# Mutating a minibinder against a bacterial pathogenicity locus protein

The target, a bacterial pathogenicity locus protein or one domain of it: MPFSKEEKEALIELKGVGPTVIKRFEEIGIHSLEELKQYNAEDIAETVASMLNTTCWKNSPQAKSAINAAISLAKK

The starting binder, 87 residues long: GIRYFYAELIRRENGKEKVIDSVEGFVDVKDLDKIIKAIKKMLKKNGVDSKDILKEAKKAIKEEPEEEDFEFIDEKGDIIVNIMLLD

Predicted complex (target, then binder):
Amino acid sequence: MPFSKEEKEALIELKGVGPTVIKRFEEIGIHSLEELKQYNAEDIAETVASMLNTTCWKNSPQAKSAINAAISLAKK
Amino acid sequence: GIRYFYAELIRRENGKEKVIDSVEGFVDVKDLDKIIKAIKKMLKKNGVDSKDILKEAKKAIKEEPEEEDFEFIDEKGDIIVNIMLLD
């Protein structure tokens, strides 16, 4: 199940969070804000990096900031 | 639209990979050459022969504009360039 339309709209409003970041969440098995709030950003970044066989997602400041913003939204 | 890019230069030695430099920036989707120019500058700064990697990167980004993650490896397997695009 993908994020709901309302959840996607809320996520997109965050600086640095666009369709790509949301797609990566879904690809690693996170499909709702309720699920997202249970993770820390480092674990998400590491999981995405491992899935893509690249270090960029765990090293990029923008990717880290976007993931942190999304988790913060989920915990509100 | 504006896209964020992040690229890493990785050197492989004795089976170990080490990130030795990175570059990031924002580019318009119509001006993807800026990504290639930034990578070329990073490779030159680190004394890396960039010709094959830059050629393949330019081709890949042009031919698969919807892809968000790219990896390029030189002929010997010693140099890796990874690129991430975010929207």

The site is largely helical and combines the target's P19, T20, K23 and R24 with the stretch from L52 to A63. The binder meets it with side chains from four strands and nearby loops. Structures and binding effects alike come from computer modelling, and none is measured.

Each trial makes one mutation in the reference, the best binder so far, beginning with the starting design.

## Trial 1: I10N

The binder's I10, on strand 1, only grazes target T55. Where does I10N land relative to the reference?

On par in predicted binding, so the reference stays. N10 makes no lasting target contact, which suggests that the isoleucine contributes little.

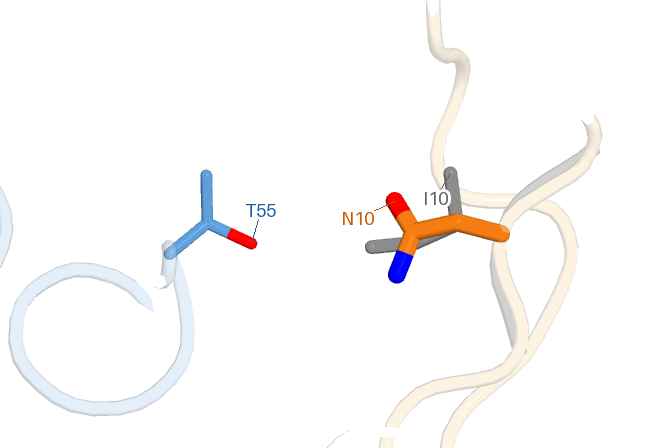
I10N beside target T55, with the old side chain gray, the new one orange and the target's residues blue. These views use one predicted model apiece and draw its polar contacts as dashes; a bond that most other predictions lack is treated as absent in the text.

## Trial 2: E71R

On strand 3, the binder's E71 brushes target N53. Is E71R a help, a hindrance or neither?

A predicted help, and it becomes the reference. R71 still only brushes N53, but binder N82 gains a hydrogen bond to target T54, and binder E8 gains one to the backbone of target C56. Some packing against target N59 and P61 is lost. The benefit may be indirect.

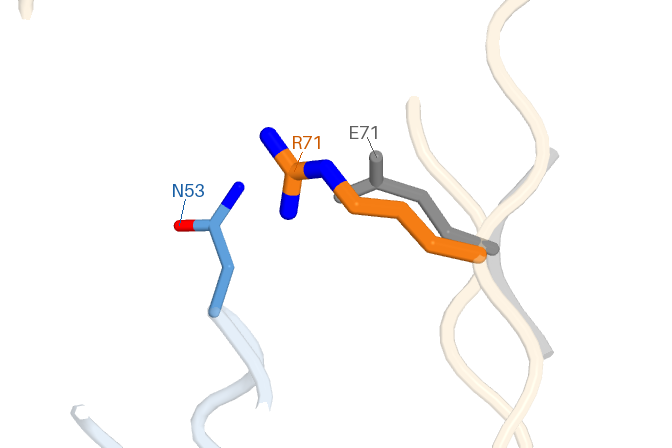
E71R beside target N53.

## Trial 3: E64H

The binder's E64 lies in a loop, with no persistent target contact. What does E64H do to binding?

Predicted binding is essentially unaltered, and E64 stays. Histidine does not engage the target either, which probably explains the indifference.

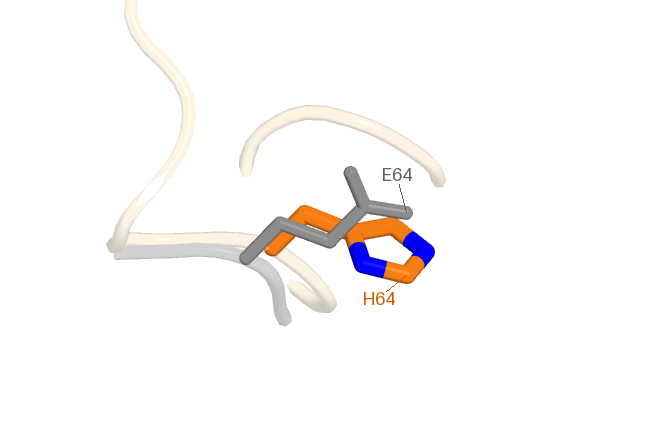
E64H, with no target residue near enough to draw.

## Trial 4: D87L

The binder's terminal D87 rests against target P19 and hydrogen-bonds to the backbone and side chain of T20. Does D87L favour binding or disfavour it?

It strongly disfavours predicted binding. L87 still meets P19 but bonds to T20 only through its own backbone, and binder L86 loses target A63. This spot seems to need the aspartate's carboxylate, which leucine cannot imitate.

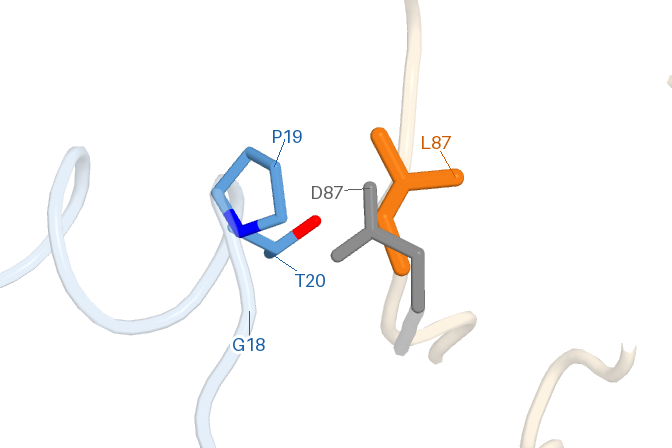
D87L with target G18, P19 and T20.

## Trial 5: E68V

The binder's loop residue E68 lies against target T20 and forms salt bridges with K23 and R24. Where does E68V stand against the reference?

Below it in predicted binding. V68 merely skims T20 and R24. The likely cost is leaving a positively charged patch without a polar partner at this position.

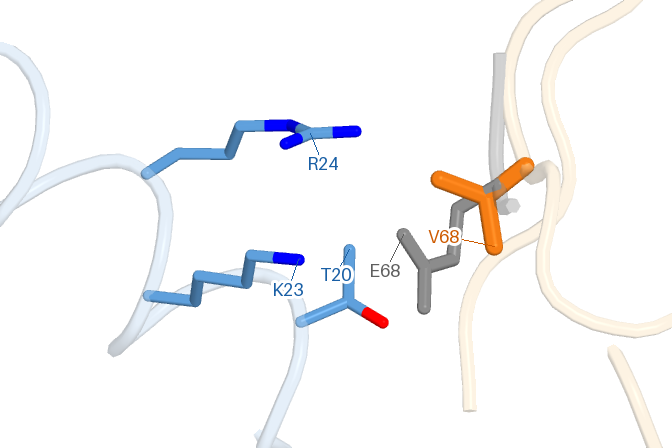
E68V with target T20, K23 and R24.

## Trial 6: M84H

On strand 4, the binder's M84 nestles against target C56, W57 and A63. What is the verdict on M84H?

A predicted hindrance. H84 hydrogen-bonds to target W57 and S60 but leaves A63, and binder D69 loses its hydrogen bond to W57. A polar ring appears to suit this largely nonpolar patch poorly, even when it finds partners.

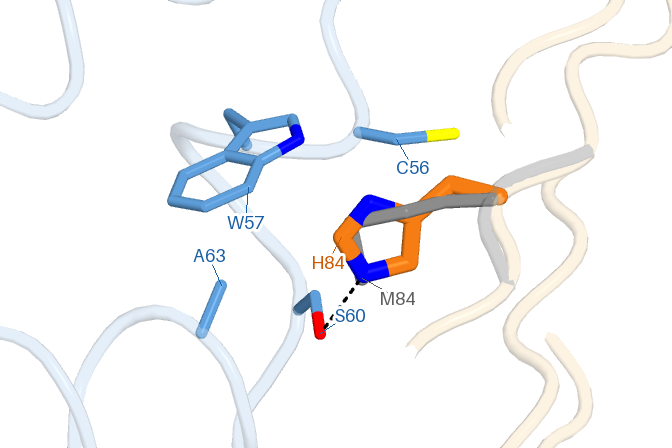
M84H among target C56, W57, S60 and A63.

## Trial 7: D87N

D87N puts an amide in place of the binder's acid at target P19 and T20. What is the consequence for binding?

Predicted binding is reduced. N87 preserves the hydrogen bonds to T20 but loses P19, while binder L86 again leaves target A63. Since asparagine has nearly the shape of aspartate, the negative charge probably matters.

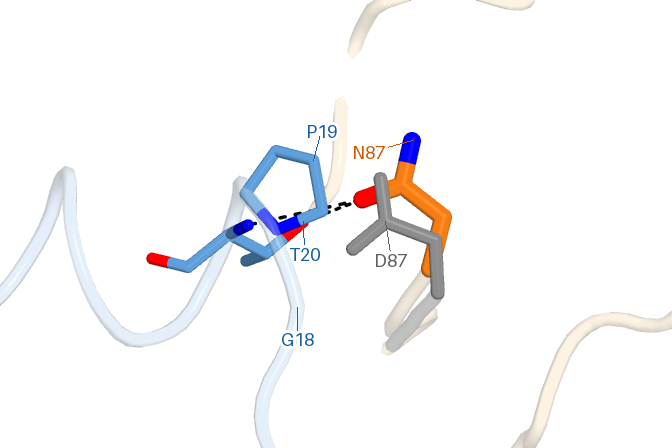
D87N with target G18, P19 and T20.

## Trial 8: D69E

The binder's D69, on strand 3, forms a salt bridge with target R24, touches L52 and hydrogen-bonds to W57. Is D69E favourable or unfavourable for binding?

Very unfavourable, the model predicts. E69 keeps L52 and W57 but loses the salt bridge, and binder packing against target T54 and A63 drops away. The charge is unchanged, so the extra methylene probably misplaces the carboxylate.

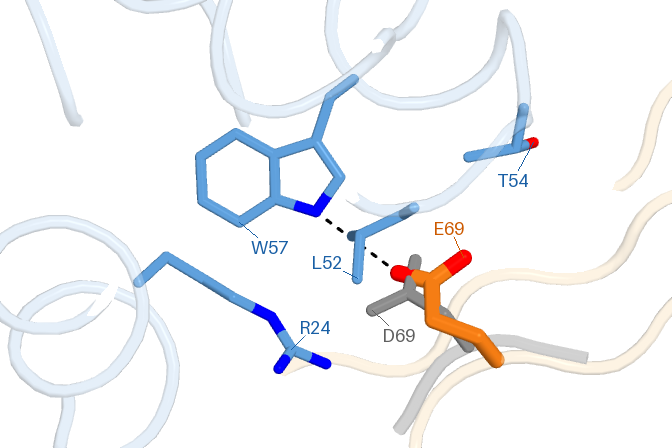
D69E with target R24, L52, T54 and W57.

## Trial 9: Y4N

On strand 1, the binder's Y4 hydrogen-bonds to target S60 and leans on Q62. Where does Y4N land?

Far below the reference in predicted binding. N4 retains Q62 but not the bond to S60, and binder N82 loses its packing against target T54. Asparagine is presumably too short to reach where the tyrosine hydroxyl sits.

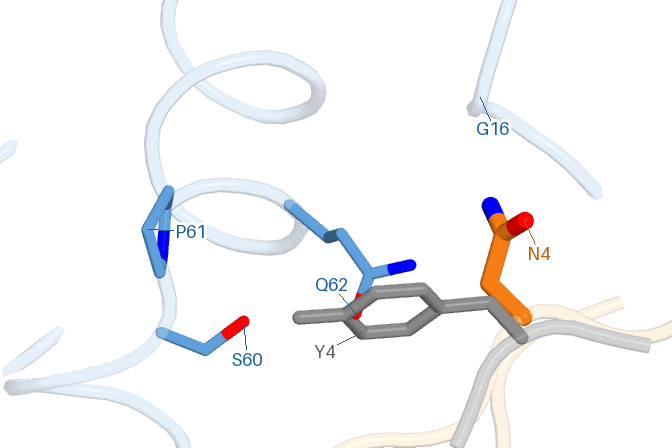
Y4N with target G16, S60, P61 and Q62.

## Trial 10: R71N

The binder's R71, carried forward from trial 2, has only a glancing contact with target N53. Does R71N help, hinder or do neither?

It hinders predicted binding, so R71 stays. N71 has no stable target contact, but so small a difference does not readily explain the preference for arginine.

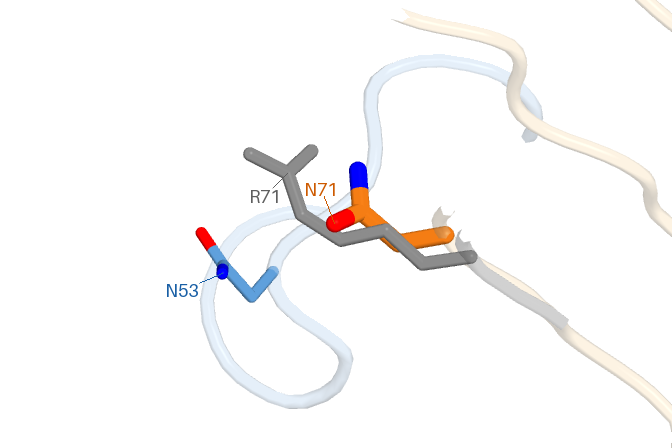
R71N beside target N53.

## Trial 11: E68S

E68S puts a small hydroxyl side chain where the binder's glutamate touches target T20 and pairs with K23 and R24. How does binding respond?

Predicted binding is enhanced, and E71R/E68S becomes the reference. S68 trades the salt bridges and T20 contact for a hydrogen bond to R24. Taken with valine's result, this suggests that a polar partner for R24 matters more here than charge. Serine may also cost less to hold in place than flexible glutamate.

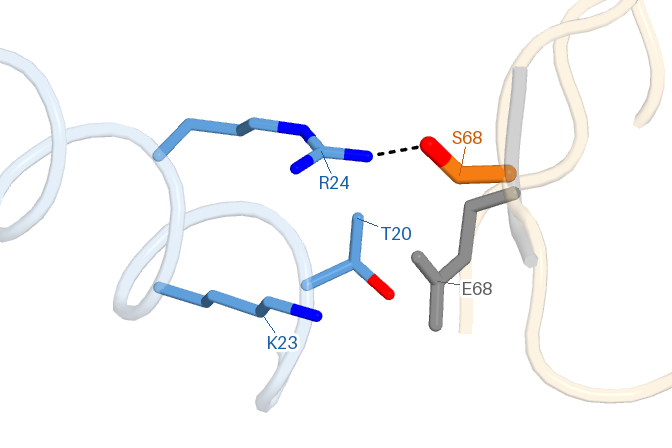
E68S with target T20, K23 and R24.

## Trial 12: Y4Q

Y4Q places a longer amide than asparagine where the binder's tyrosine meets target S60 and Q62. Does it favour binding or disfavour it?

It heavily disfavours modelled binding. Q4 touches Q62 without bonding to S60. The binder shifts on the target, and its strand 2 residues E24 and F26 lose target P61 and Q62, respectively. A flexible amide apparently cannot replace the rigid ring and its hydroxyl.

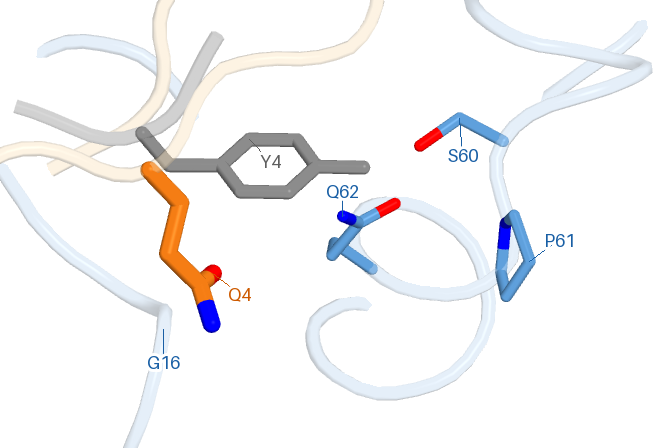
Y4Q with target G16, S60, P61 and Q62.

## Trial 13: Y4F

Y4F keeps the binder's ring, which lies against target Q62, and removes the hydroxyl that bonds to S60. How does it compare with the reference?

It falls below in predicted binding, though less steeply than the amides. F4 holds Q62, but the S60 bond goes, as do the target contacts of binder E24 and F26. Ring and hydroxyl each seem to contribute.

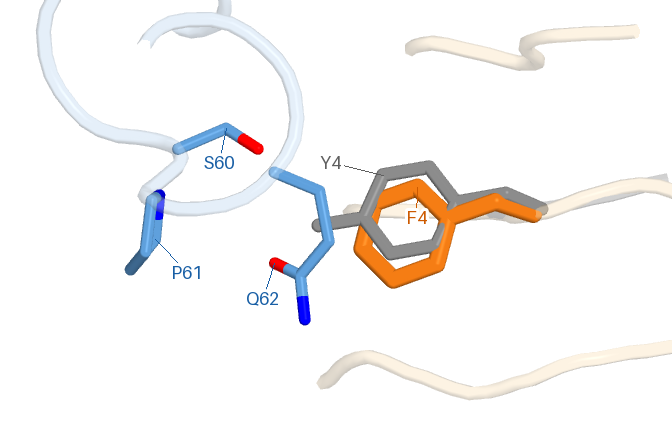
Y4F with target S60, P61 and Q62.

## Trial 14: E8V

The binder's E8, on strand 1, sits against target T55 and C56, hydrogen-bonding to T55, N59 and the C56 backbone. Is E8V a help, a hindrance or neither?

A large predicted hindrance. V8 keeps only a packing contact with C56. Binder Y6 and I10 pick up contacts nearby, but these apparently cannot replace the glutamate's hydrogen-bond network.

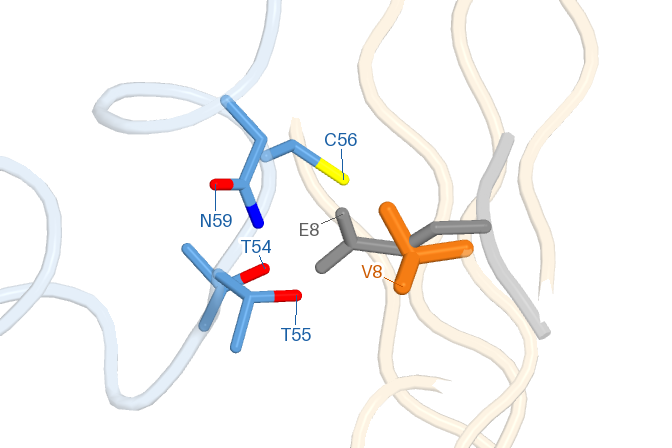
E8V with target T54, T55, C56 and N59.

## Trial 15: M84N

M84N puts a short amide where the binder's methionine covers target C56, W57 and A63. What follows for binding?

Predicted binding is greatly reduced. N84 retains only C56, and several contacts elsewhere disappear, although binder E67 gains a salt bridge to target R24. Asparagine is probably too small and polar to cover the tryptophan.

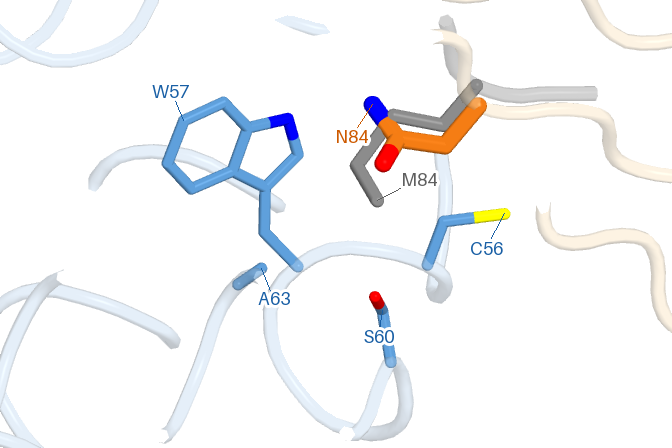
M84N among target C56, W57, S60 and A63.

## Trial 16: Y6Q

On strand 1, the binder's Y6 spreads across target C56, N59, S60 and P61. Does Y6Q work for binding or against it?

Strongly against it, by prediction. Q6 reaches only S60, and binder E24 and F26 lose their target contacts. The broad aromatic ring likely supplies a surface that glutamine cannot match.

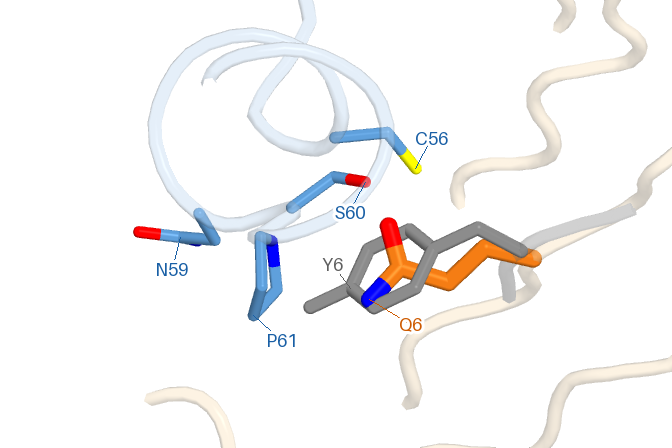
Y6Q with target C56, N59, S60 and P61.

## Trial 17: M84L

M84L sets a branched nonpolar side chain where the binder's methionine meets target C56, W57 and A63. Where does it land relative to the reference?

On par in predicted binding, so M84 stays. L84 keeps C56 and W57 while giving up A63. With the histidine and asparagine results, this suggests that nonpolar cover of C56 and W57 is what counts.

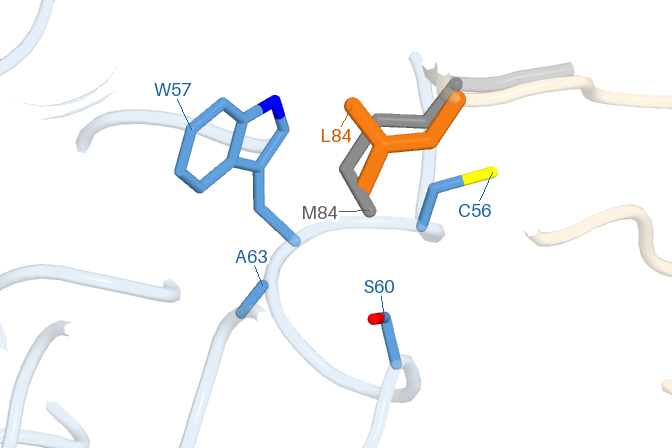
M84L among target C56, W57, S60 and A63.

## The resulting design

The best design carries E68S/E71R and is predicted to bind far better than the start, with a confidently modelled interface.

Its sequence: GIRYFYAELIRRENGKEKVIDSVEGFVDVKDLDKIIKAIKKMLKKNGVDSKDILKEAKKAIKEEPEESDFRFIDEKGDIIVNIMLLD

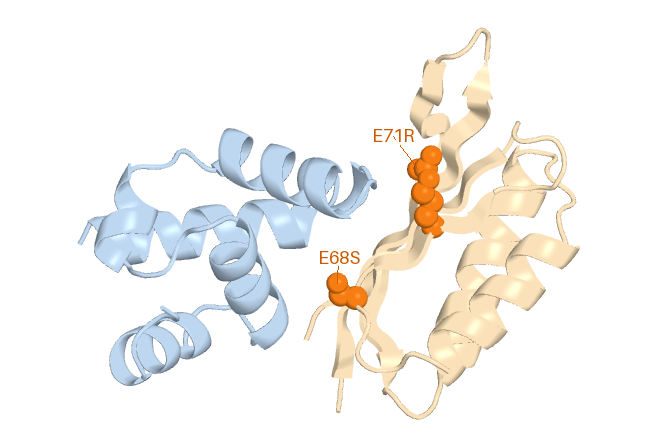
The whole final complex, with the target pale blue, the binder pale orange and the side chains changed by E68S/E71R as orange spheres.

## What this target wants from a binder

On the binder's first strand, the predictions favour tyrosine at 4, with its hydroxyl reaching target S60, and tyrosine at 6, covering target C56 and N59 to P61. Glutamate at 8 supplies hydrogen bonds to target T55, C56 and N59. Binder position 84 calls for a nonpolar side chain, methionine or leucine, against target C56 and W57.

Around target R24, they favour short polar groups on the binder: serine at 68 and aspartate at 69. Aspartate at binder position 87 suits target P19 and T20. Arginine is preferred at binder position 71, for reasons the contacts leave unclear, while 10 and 64 tolerate the mutations tried.

The predictions argue against replacing the binder's interface tyrosines with amides, removing the hydroxyl at 4, putting polar residues at 84, or putting nonpolar ones at 8, 68 or 87. Even conservative changes deserve caution, since lengthening the acid at 69 or neutralising the one at 87 lowers predicted binding.